The target is a DUF3052 domain-containing protein from Actinomycetes.

Target sequence: MAQQRTNPAAELGIEPGHVVQELGYRDDSGQELRDGIESIIGGKLLDEEFRGVPDIILLWHQTGNGDLTTAVLFATGSLADDGRIWLLTPKAGQAGYVDPVDIDDAARTTGLTRRDSIPVGKDWTGTPLAFPGDGEQ

Starting minibinder: SPKLKKVKEVKLKDKDGNDVEVDVYLLVRRLKKKDGRVPVQVFALINLGDGDFKYLKSEDYEKPVSKKSMTVTLTVTVNGVTVTITVTVTL

All the structures and binding outcomes that follow are computed predictions, and none has been measured.

What happens when the binder takes L4V+K32E? The pair is predicted to be tolerated, and the working design stays as it is. Valine lies against the target's Phe74 as leucine did, while loop position 32 has no lasting contact with either charge. The binder's Leu45 loses touch with the target's Thr70 and Leu73, at no apparent cost.

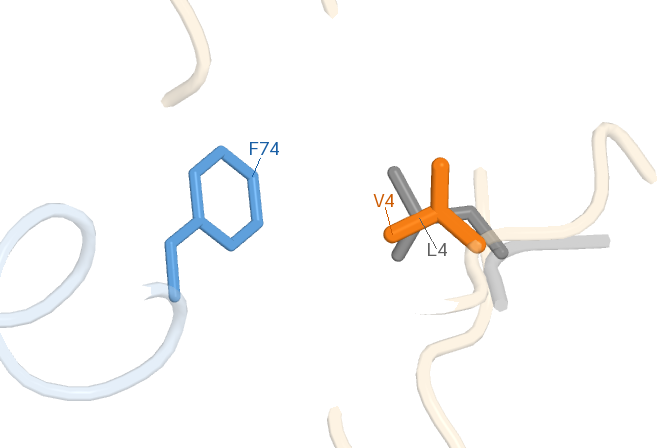
L4V beside the target's Phe74, with the old side chain gray, the new one orange and target residues blue. Each close-up shows one of several predicted models, with close polar atoms joined by dashes; a bond that most other predictions lack is treated as absent in the text.

What does P2F do in the binder's opening loop? The predicted effect is neutral. Proline rested on the target's Phe74, whereas phenylalanine meets Thr76 and Gly77, apparently an even trade.

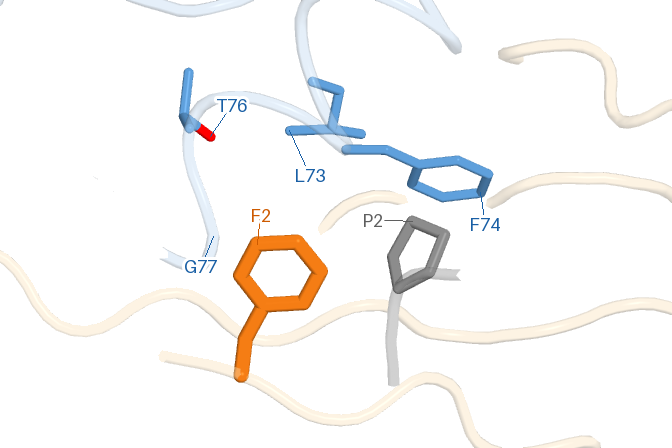
P2F near the target's Leu73, Phe74, Thr76 and Gly77, with the old binder laid onto the new pose.

How does L45H fare on the binder's third strand? It is predicted to be damaging. Leucine nestled against the target's Thr70, Leu73 and Phe74, and with histidine the binder cannot be placed reliably. A polar ring probably suits this greasy patch poorly.

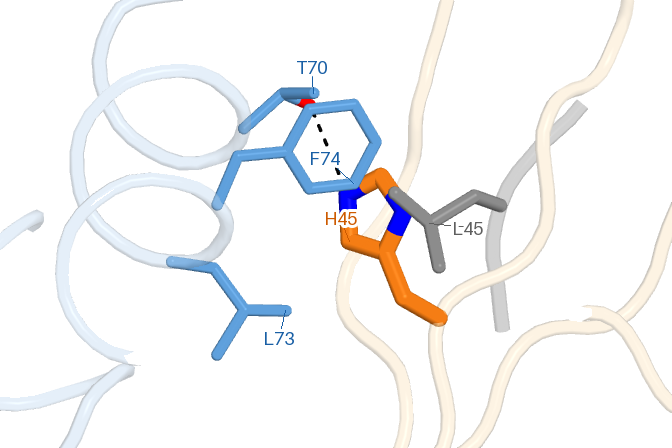
L45H with the target's Thr70, Leu73 and Phe74.

And histidine in the loop, with P2H? This change is predicted to be tolerated, with no gain. In place of proline's contact with the target's Phe74, histidine hydrogen-bonds to the backbone of Thr76 and touches Gly77. Position 2 seems to accept quite different side chains.

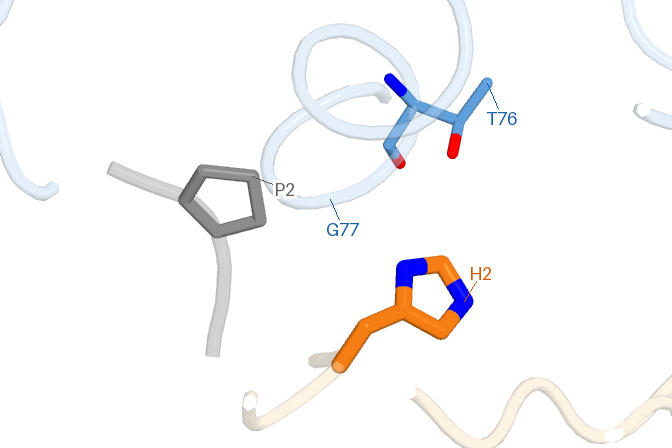
P2H near the target's Thr76 and Gly77, with the old binder laid onto the new pose.

What follows from F43Q, on the third strand? The design is predicted to bind much more weakly. Phenylalanine spanned the target's Leu73, Thr109 and Thr110, and glutamine leaves the binding arrangement uncertain. A flexible, polar amide probably cannot replace a broad ring against leucine and the threonine methyl groups.

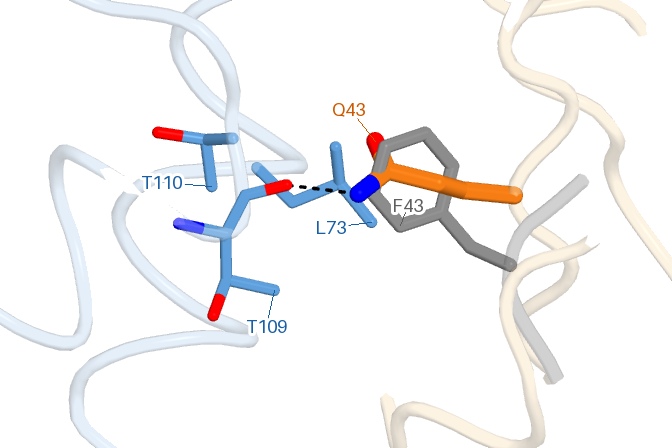
F43Q with the target's Leu73, Thr109 and Thr110.

What about S58P, on the fourth strand? The predicted effect is strongly negative. Serine only grazed the target's Thr109, so that contact hardly explains why the model no longer settles on a complex. Proline has no backbone NH and restricts the chain's angles, so it may distort the strand.

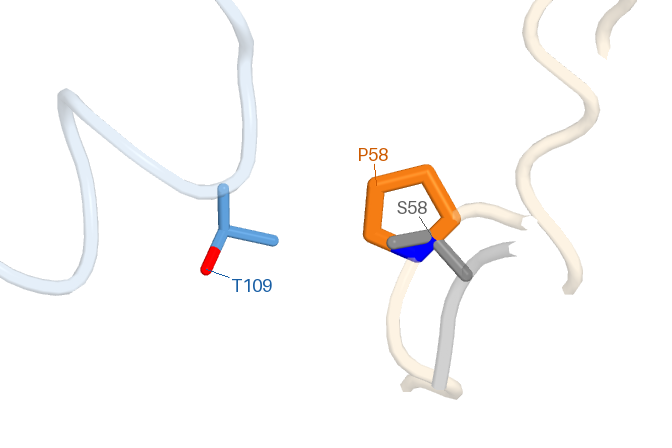
S58P near the target's Thr109, with the variant laid onto the earlier design's pose.

How does the second strand respond to R29M? The change is predicted to be severely damaging. Arginine hydrogen-bonded to the target's Thr76 and to the backbone of Thr110, while the methionine design finds no dependable placement. Methionine is long and flexible too, so the missing charged, hydrogen-bonding tip is the likely cause.

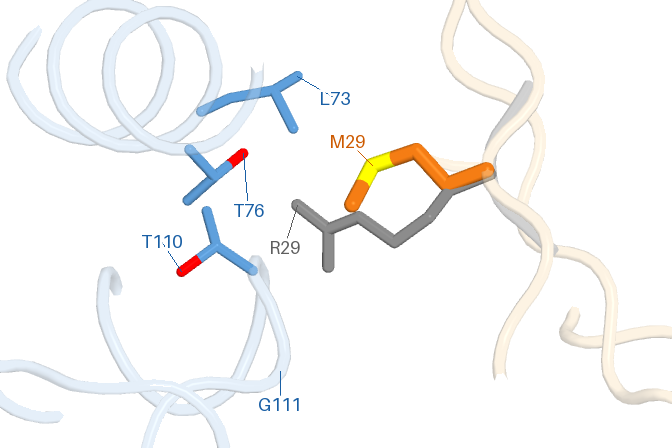
R29M near the target's Leu73, Thr76, Thr110 and Gly111, with the variant laid onto the earlier design's pose.

What does L4V do by itself? Predicted binding is about the same. The shorter side chain still reaches the target's Phe74, and the binder's Leu45 again parts from Thr70 and Leu73, so that shift does not require K32E.

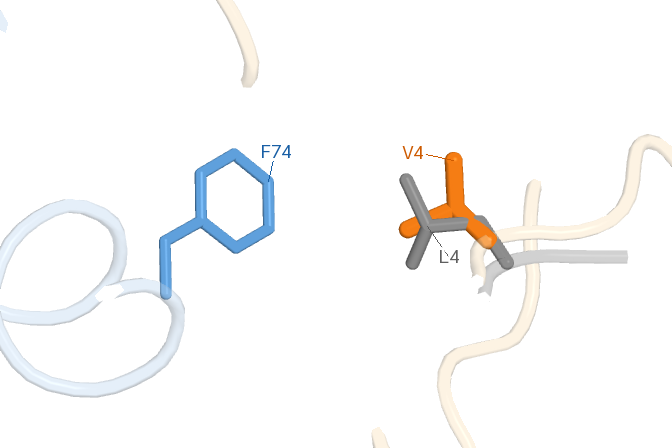
L4V beside the target's Phe74.

Where does R29K leave the design? It is predicted to be tolerated, though arginine stays in the working design. Lysine keeps the hydrogen bond to the target's Thr76 and gives up the one to the Thr110 backbone. A long, positively charged donor that reaches Thr76 appears to be enough.

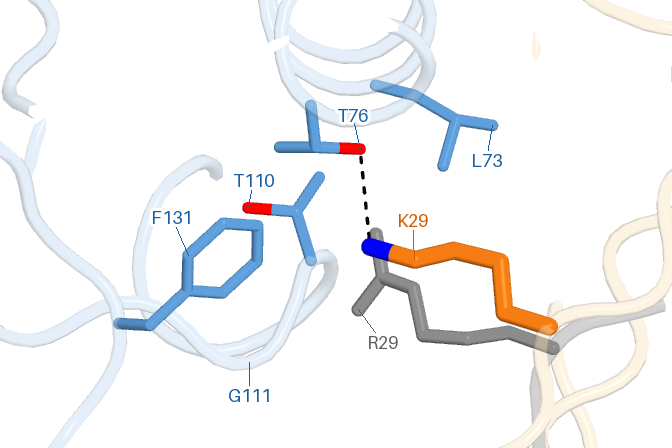
R29K with the target's Leu73, Thr76, Thr110, Gly111 and Phe131.

What comes of R29Y+K54R? Much weaker binding is predicted, and the position of the binder becomes doubtful. Arg29 had bonded to the target's Thr76 and Thr110, while Lys54 on the fourth strand only brushed Asp67 and Thr70. A stiff, uncharged tyrosine at 29 is the likelier culprit, given the methionine and lysine results, but the two changes cannot be separated.

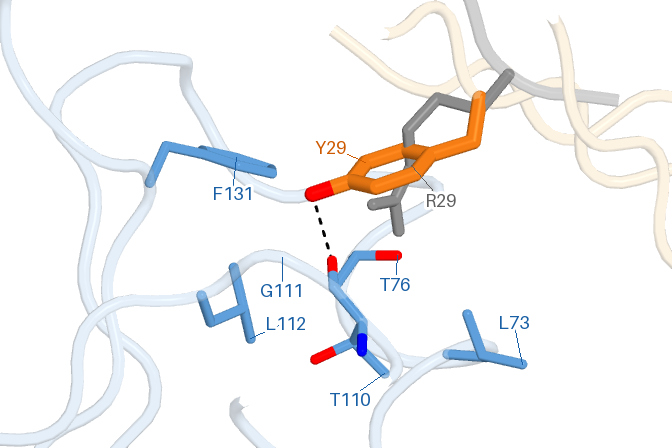
R29Y with the target's Leu73, Thr76, Thr110, Gly111, Leu112 and Phe131.

What is the effect of Y55V, on the fourth strand? It is predicted to be advantageous, and it enters the working design. Tyrosine lay against the target's Thr69, Thr70 and Thr109, with a backbone hydrogen bond to Thr70. Valine lets go of Thr109, keeps the rest and adds a backbone hydrogen bond to Asp67. The binder's Ser58 now bonds to the Thr109 backbone, although its Leu45 loses Thr70 and Leu73. A compact, strand-favoring residue may let this strand sit closer to the target.

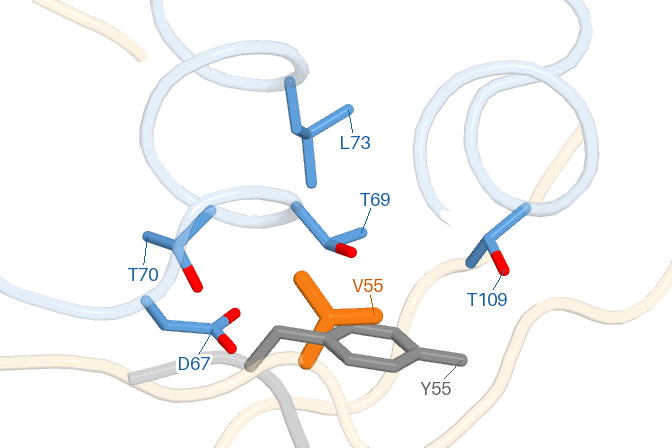
Y55V with the target's Asp67, Thr69, Thr70, Leu73 and Thr109.

How does L27Y+D35G compare? This design is predicted to bind more tightly, and both changes are carried forward. On the second strand, tyrosine covers the target's Leu73 and Phe74 as leucine did, while loop position 35 has no stable contact before or after. The binder's Lys3 gains a hydrogen bond to the backbone of the target's Gly77 and its Leu45 regains Leu73, but its Pro2 and Leu4 leave Phe74. The ring may fill the patch better, or glycine may relax the loop, and neither can be credited alone.

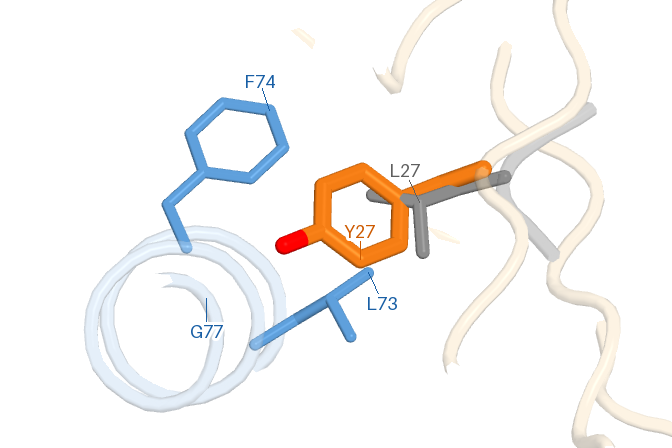
L27Y with the target's Leu73, Phe74 and Gly77.

What about V38I, on the third strand? The predicted effect is neutral. Neither side chain holds a contact with the target, so the extra carbon seems to have nothing there to engage.

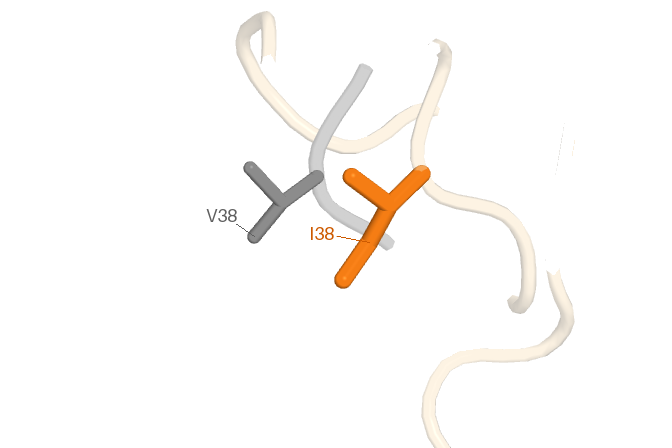
V38I, with no target residue close enough to be drawn.

And V38L+Q41T, on the same strand? The pair is predicted to be tolerated, and it is not kept. Position 38 remains out of contact, and the shorter threonine loses glutamine's faint touch on the target's Thr110 and Gly111, which apparently contributed little.

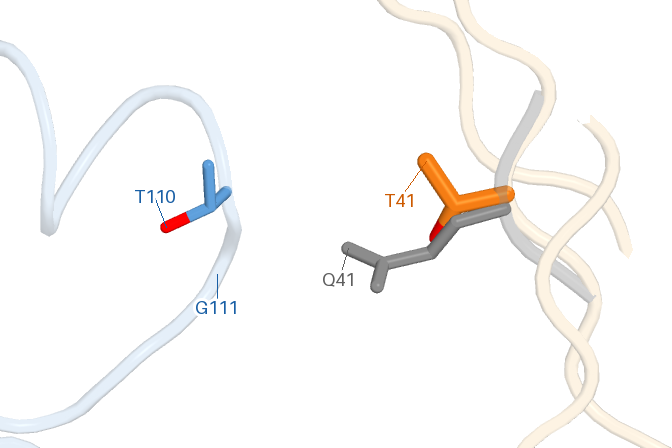
Q41T near the target's Thr110 and Gly111.

What happens with Q41R? The predicted effect is positive, and arginine joins the working design. Where glutamine only skimmed the target's Thr110 and Gly111, arginine hydrogen-bonds to the backbone of Arg108 and Thr109. These residues lie at the end of a helix, where exposed carbonyl oxygens probably welcome a long, positive donor. The binder's Leu4 also returns to the target's Phe74.

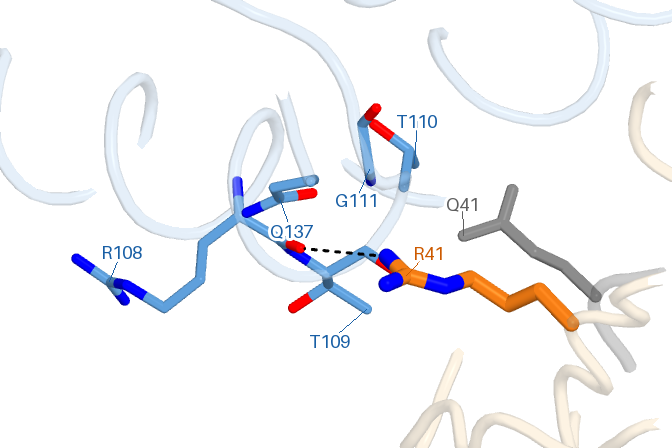
Q41R with the target's Arg108, Thr109, Thr110, Gly111 and Gln137.

What does the neighboring change V40A do? It is predicted to be advantageous and is kept. Neither valine nor alanine makes a persistent contact with the target, so the contacts do not explain the gain. An effect on the binder's own shape is possible.

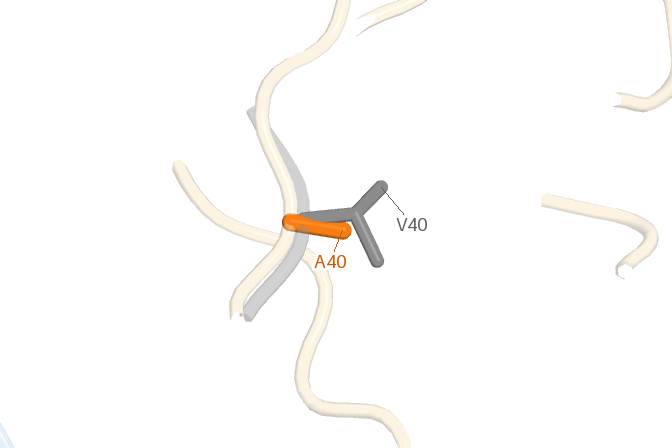
V40A, with no target residue close enough to be drawn.

How does P2L+V55R turn out? It is predicted to be severely damaging, with no trustworthy model of the complex, and the working design stands. Pro2 had no regular contact by now, whereas Val55 sat against the target's Thr69 and Thr70 and bonded through its backbone to Asp67 and Thr70. Since position 2 accepted other changes, suspicion falls on a long, charged arginine disturbing that close fit, though it is not tested alone.

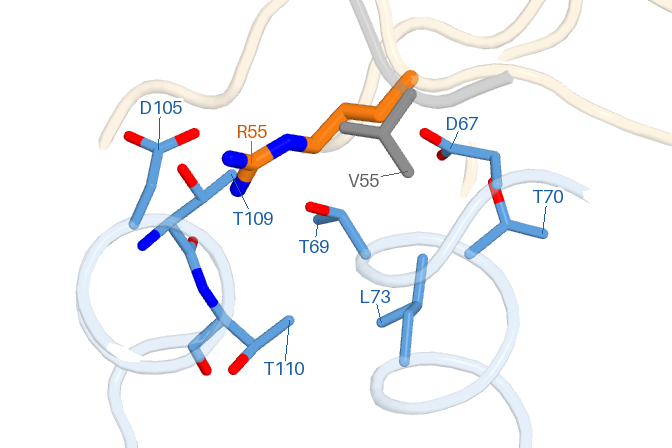
V55R near the target's Asp67, Thr69, Thr70, Leu73 and Thr109, with the variant laid onto the earlier design's pose.

The best design overall carries L27Y+D35G+V40A+Q41R+Y55V. It is predicted to bind far more tightly than the starting design, and its interface is modelled with confidence.

Final sequence: SPKLKKVKEVKLKDKDGNDVEVDVYLYVRRLKKKGGRVPARVFALINLGDGDFKVLKSEDYEKPVSKKSMTVTLTVTVNGVTVTITVTVTL

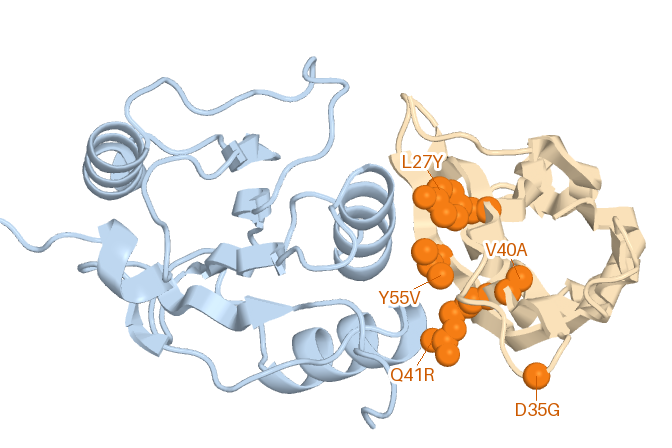
The whole final complex, with the target pale blue, the binder pale orange and the side chains that differ from the start as orange spheres.

So what does this target want from a binder? The predictions favor hydrophobic cover for its helical patch around Leu73 and Phe74. The binder supplies it with phenylalanine at 43 and leucine at 45, supported by Leu4, Tyr27 and Phe53. They also favor long, positive donors around the patch: arginine or lysine at 29 for the target's Thr76, and arginine at 41 for the backbone of Arg108 and Thr109.

On the binder's fourth strand, the predictions favor a compact valine at 55, whose backbone bonds to the target's Asp67 and Thr70, with Ser58 bonding to the backbone of Thr109. Alanine at 40 is preferred to valine for reasons that remain unclear. The binder's Lys32 forms a salt bridge with the target's Asp134 in the final model, though reversing its charge made no evident difference earlier. Positions 2 and 38 are forgiving. The predictions argue against polar replacements at 43 and 45, an uncharged residue at 29, proline at 58 and, less certainly, arginine at 55.